Designing a minibinder against a Mycolicibacterium peregrinum aminoglycoside phosphotransferase

The target was an aminoglycoside phosphotransferase from Mycolicibacterium peregrinum. Its binding site comprised the N-terminal tail, the following helix, a neighbouring strand and nearby loops. All structures and outcomes here were computed, and none came from an assay.

Target sequence: MTALSLQDFVRWGVARAEAPDFVIQQALAVTDVLQVSTYARGSQRLVLVDHDRRYAYKLACTERGEQTSEVEASGAIAAPVAPAQWIEIAGVRVLQMEYVDHVVEDDRLREIDLARYPWVPLVDCVQIGWAADGSLVCFDAGQFGEHNREIFYQRLQIGAGGR

Starting binder, 81 residues: MTITATERQDGNKFIIDATVEEGDEIVDIRLEVYYDKNLENYVVDLFEVDPNEGPTLEASISFKTYKVAKDFAQEFIRNYR

In the starting model, binder strand 5 paired with the backbone of target Ser37 and Tyr39, while the binder's sheet and helix surrounded target Phe9. Each variant was compared with the parent sequence, the best binder up to that point.

Mutating glutamate 25 to serine, asparagine 41 to glutamate and tyrosine 80 to histidine was predicted to diminish binding. Binder position 25 stayed peripheral, but positions 41 (strand 4) and 80 (helix) lost hydrogen bonds to the backbone of target Arg41 and Leu4, respectively. Glutamate lacks asparagine's donor group, which may have contributed.

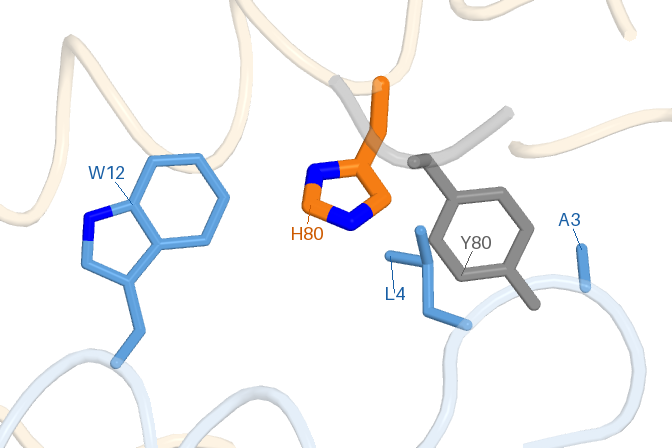
Tyrosine 80 to histidine beside target Ala3, Leu4 and Trp12, with the old side chain gray, the new one orange and target residues blue. The close-ups each come from a single predicted structure, whose polar contacts are dashed; the text follows the consensus of the predictions, so the two can differ.

Changing isoleucine 61 to alanine, aspartate 71 to glutamate and tyrosine 80 to phenylalanine left predicted binding about the same. In strand 5, the alanine kept target Phe9 but lost target Tyr39. The phenylalanine gave up tyrosine's hydrogen bond and shifted to target Met1 and Ser5, while position 71 stayed off the interface. New packing elsewhere, including binder Phe63 against target Gly13, may have compensated.

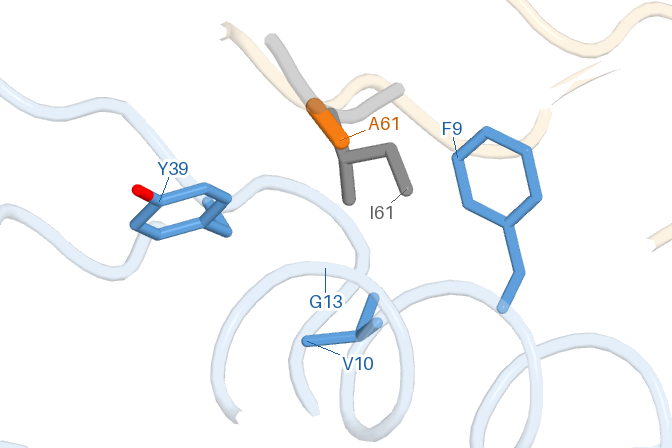
Isoleucine 61 to alanine, with target Phe9, Val10, Gly13 and Tyr39.

A variant with valine 20 to tyrosine and valine 27 to isoleucine came out level in the prediction. The valines, in strands 2 and 3, had only grazed the target's tail, and their replacements made no lasting contact, so little seemed to be at stake.

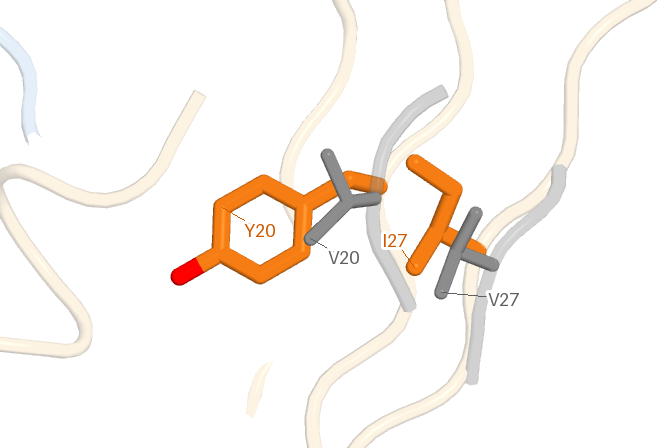
Valine 20 to tyrosine and valine 27 to isoleucine, with the old binder overlaid on the new pose and no target residue close enough to draw.

Mutating leucine 31, leucine 46 and alanine 59 each to methionine made predicted binding far weaker. These sheet residues had all touched target Phe9, and the variant could not be placed reliably on the target. The longer side chains may have crowded the space around that ring.

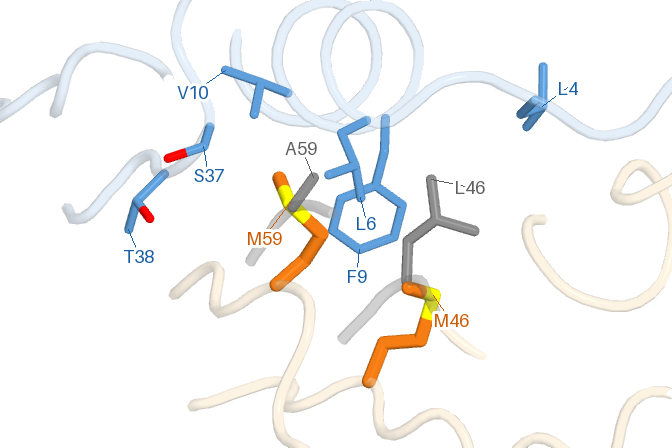
Leucine 46 and alanine 59 to methionine, near target Leu6, Phe9 and Ser37.

Changing phenylalanine 72 to tryptophan and phenylalanine 76 to glycine was expected to hurt greatly. Both helix residues had rested against target Phe9 and Trp12, and no trustworthy complex emerged without them. Tryptophan adds bulk, while glycine removes packing surface and destabilizes helices, so either could have been responsible.

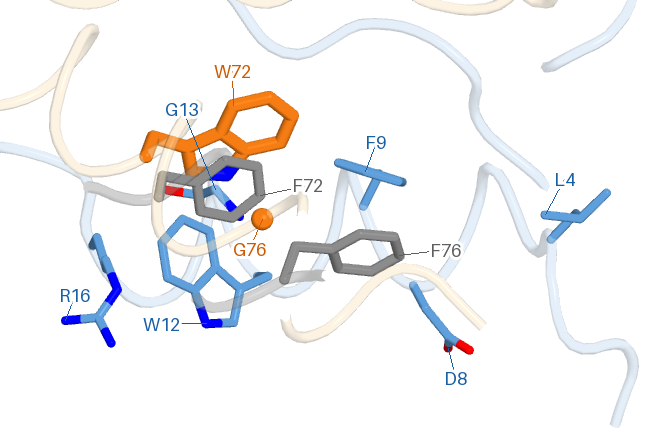
Phenylalanine 72 to tryptophan and phenylalanine 76 to glycine, near target Phe9, Trp12 and Arg16.

Mutating isoleucine 61 to valine and asparagine 79 to phenylalanine was predicted to boost binding. The valine kept target Phe9 and Tyr39 and added target Gly13, which binder Phe63 now also reached. On the helix, the phenylalanine met target Trp12, as asparagine had. A closer fit or the pairing of aromatic rings could explain the gain, and both mutations were carried forward.

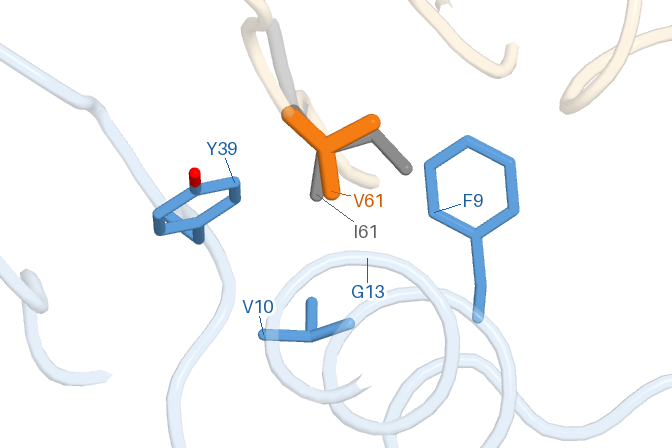
Isoleucine 61 to valine, with target Phe9, Val10, Gly13 and Tyr39.

With phenylalanine 63 to alanine, the design was predicted to bind far worse. This strand 5 ring had lain against target Gly13 and Arg16, whereas alanine held no contact, and neighbouring binder Ser62 lost a hydrogen bond to target Tyr39. Glycine leaves a hollow on a helix surface, which the ring probably filled.

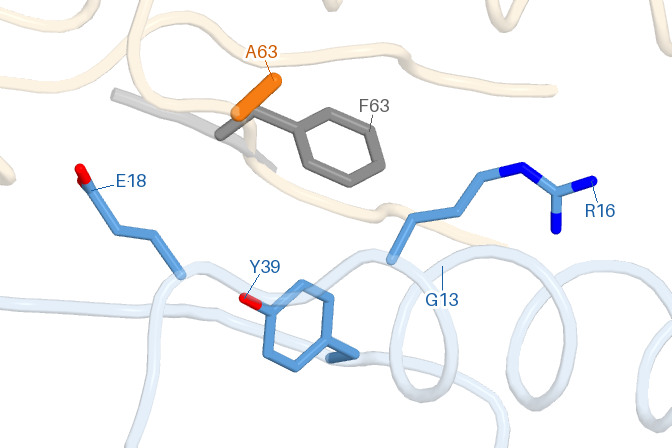
Phenylalanine 63 to alanine, with target Gly13, Arg16, Glu18 and Tyr39.

The mutation of leucine 39 to phenylalanine came out ahead in the prediction. The leucine, in a loop, had made no consistent contact, but the ring reached target His102, Gln127 and Phe139. Adjacent binder Asn38 also gained a hydrogen bond to target Arg155. The larger, flat side chain apparently recruited an additional patch, and it joined the parent sequence.

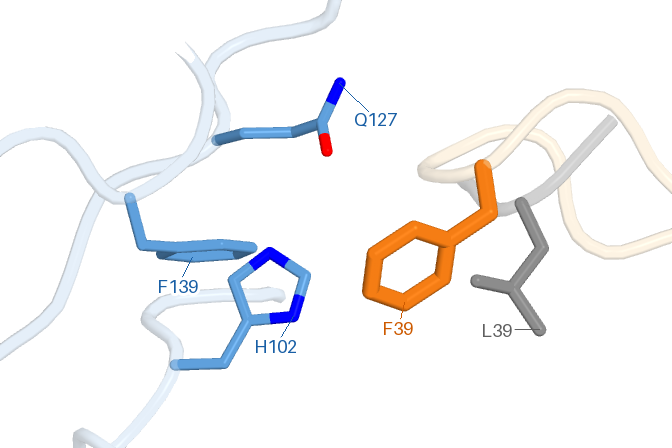
Leucine 39 to phenylalanine, with target His102, Gln127 and Phe139.

Changing leucine 46 to isoleucine made little difference to predicted binding. This strand 4 residue lost target Leu4 but kept target Phe9, against which binder Val44 took over from binder Leu31. Similar hydrophobic contacts seemed simply to have been exchanged.

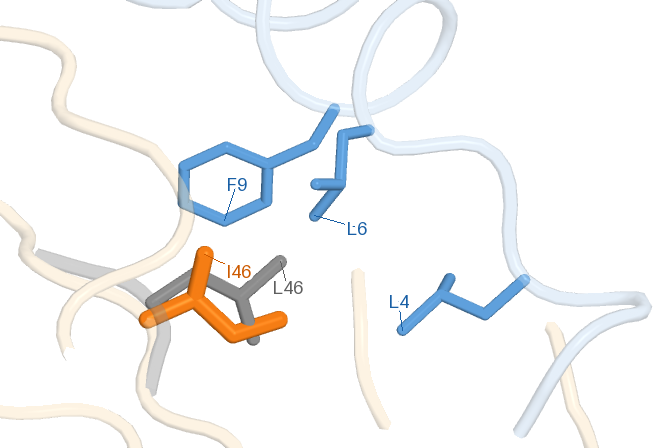
Leucine 46 to isoleucine, with target Leu4, Leu6 and Phe9.

Mutating valine 68 to leucine was expected neither to help nor to hurt. Either side chain at this helix position touched target Glu18, a charged partner that presumably offered little reward for extra hydrocarbon.

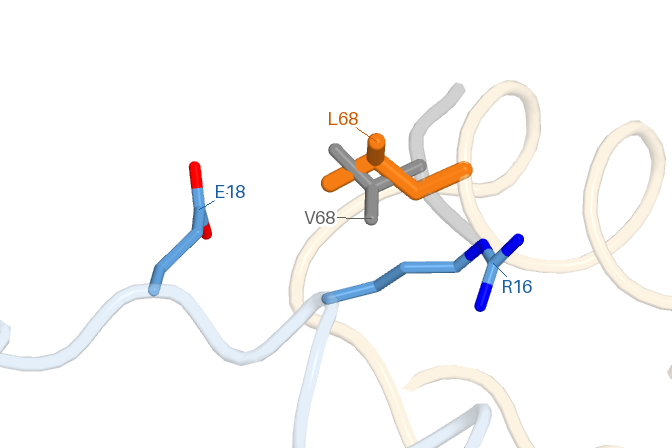
Valine 68 to leucine, with target Arg16 and Glu18.

A variant combining leucine 46 to isoleucine, phenylalanine 47 to isoleucine and lysine 64 to aspartate was predicted to bind better. Binder Ile46 traded target Leu4 for Leu6, position 47 stayed off the interface, and binder Leu57 gained a backbone hydrogen bond to target Arg53. At loop position 64, aspartate removed a positive charge near target Arg41 but put a negative one beside target Glu18. No single mutation could be credited, and all three were carried forward.

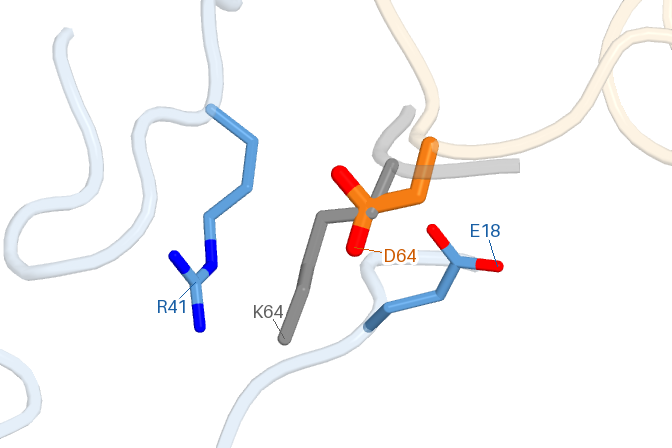
Lysine 64 to aspartate, with target Glu18 and Arg41.

With glutamate 22 to aspartate, predicted binding was essentially unchanged. The shorter acid in strand 2 still touched target Ala3. Binder Phe39 and Asp64 lost some contacts, at no evident cost.

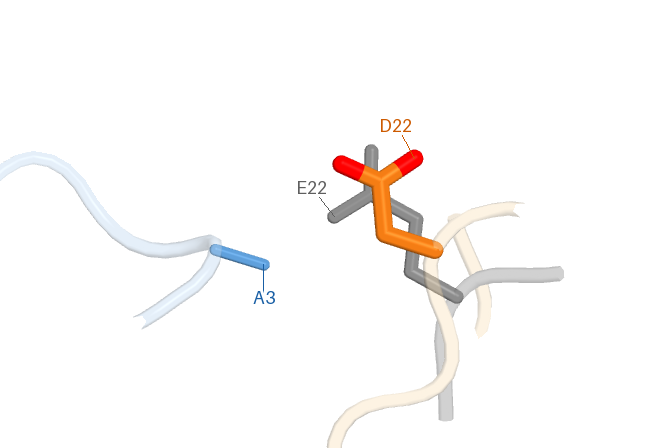
Glutamate 22 to aspartate, with target Ala3.

Mutating leucine 57 to lysine and valine 68 to glutamine made predicted binding weaker. In strand 5, the lysine touched target Leu6, but the backbone hydrogen bond to target Arg53 was gone. The glutamine hydrogen-bonded to target Glu18, while binder Phe63 came away from target Gly13. The new polar contact apparently did not repay the losses.

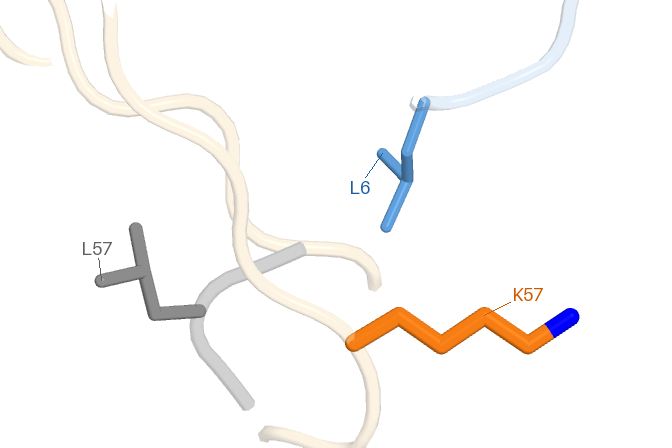
Leucine 57 to lysine near target Leu6, with the old binder overlaid on the new pose.

Combining leucine 57 to lysine, aspartate 64 to lysine and valine 68 to glutamine gave a prediction on a par with the parent sequence. Binder Lys57 had no stable partner, Gln68 only brushed target Glu18, and Lys64 again sat near target Arg41. Restoring that lysine seemed to offset the other two mutations despite the like charges, so aspartate was not preferable in every setting.

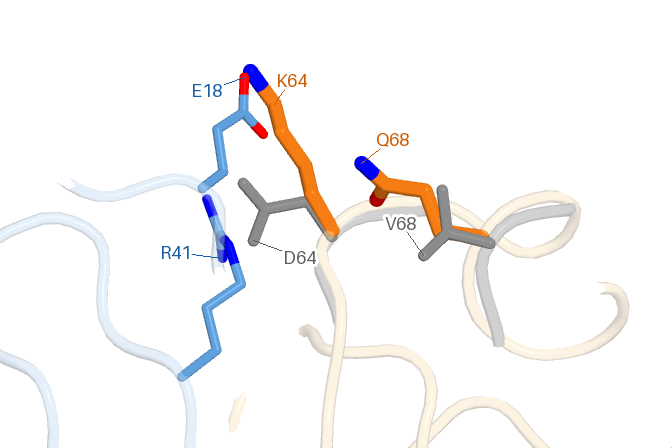
Aspartate 64 to lysine and valine 68 to glutamine, with target Glu18 and Arg41.

The pairing of glutamate 22 to aspartate with valine 68 to glutamine came out behind in the prediction. The aspartate only skimmed the target's tail. The glutamine hydrogen-bonded to target Glu18, while binder Asp64 lost its own bond to that residue and binder Phe63 lost target Arg16. Since the position 22 mutation had been neutral alone, glutamine was the likelier cause, perhaps by displacing its neighbours.

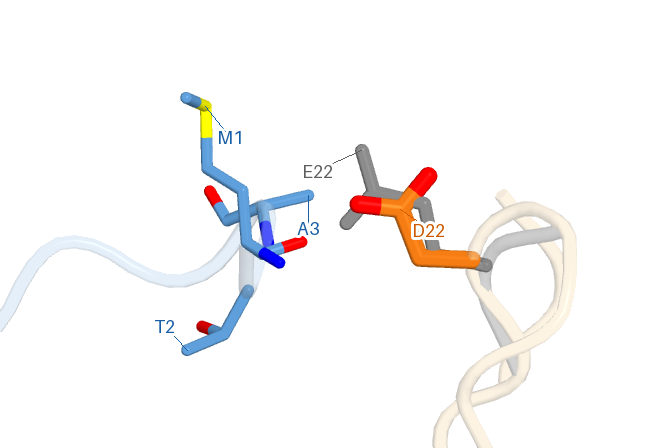
Glutamate 22 to aspartate, with target Met1, Thr2 and Ala3.

Changing serine 62 to arginine, phenylalanine 63 to histidine and phenylalanine 72 to serine was predicted to diminish binding sharply. The arginine preserved strand pairing but lost a hydrogen bond to the backbone of target Arg41. The histidine retained only target Gly13, and the new serine scarcely reached target Phe9. Stripping hydrophobic cover from the target helix was a plausible cause.

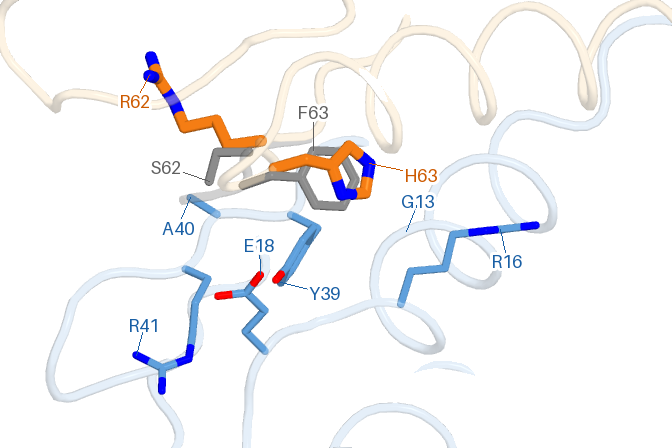
Serine 62 to arginine and phenylalanine 63 to histidine, near target Gly13, Arg16, Tyr39 and Arg41.

The best design overall carried leucine 39 to phenylalanine, leucine 46 to isoleucine, phenylalanine 47 to isoleucine, isoleucine 61 to valine, lysine 64 to aspartate and asparagine 79 to phenylalanine. It was predicted to bind far better than the starting binder, with a confidently modelled interface.

Final binder: MTITATERQDGNKFIIDATVEEGDEIVDIRLEVYYDKNFENYVVDIIEVDPNEGPTLEASVSFDTYKVAKDFAQEFIRFYR

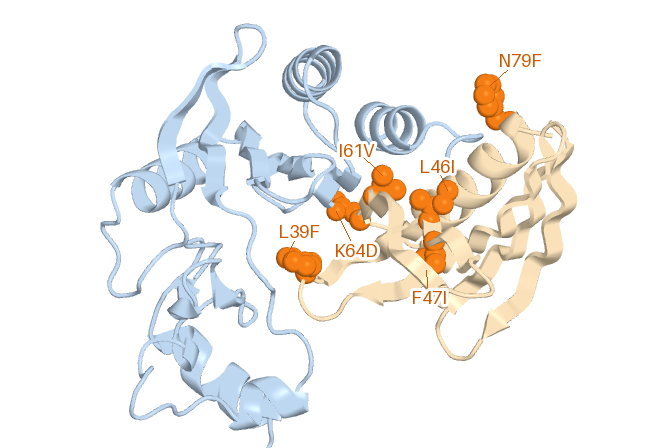
The final complex, with the target pale blue, the binder pale orange and side chains that differ from the start as orange spheres.

The predictions favored a binder that paired with the target strand through Ser60 and Ser62 and covered the target helix with aromatic rings at positions 63, 72, 76 and 79, the clearest evidence being for Phe63. Around target Phe9 they favored compact aliphatic residues at binder positions 44, 46, 59 and 61. Phenylalanine at binder position 39 extended the interface toward target His102 and Phe139, and the best design kept binder Asn41 and Tyr80.

They disfavored replacing the central rings with small or polar residues, lengthening several side chains around target Phe9 at once, and combining binder Gln68 with Asp64. The preferred charge at position 64 appeared to depend on the surrounding sequence, and conservative mutations at the rim offered little on their own.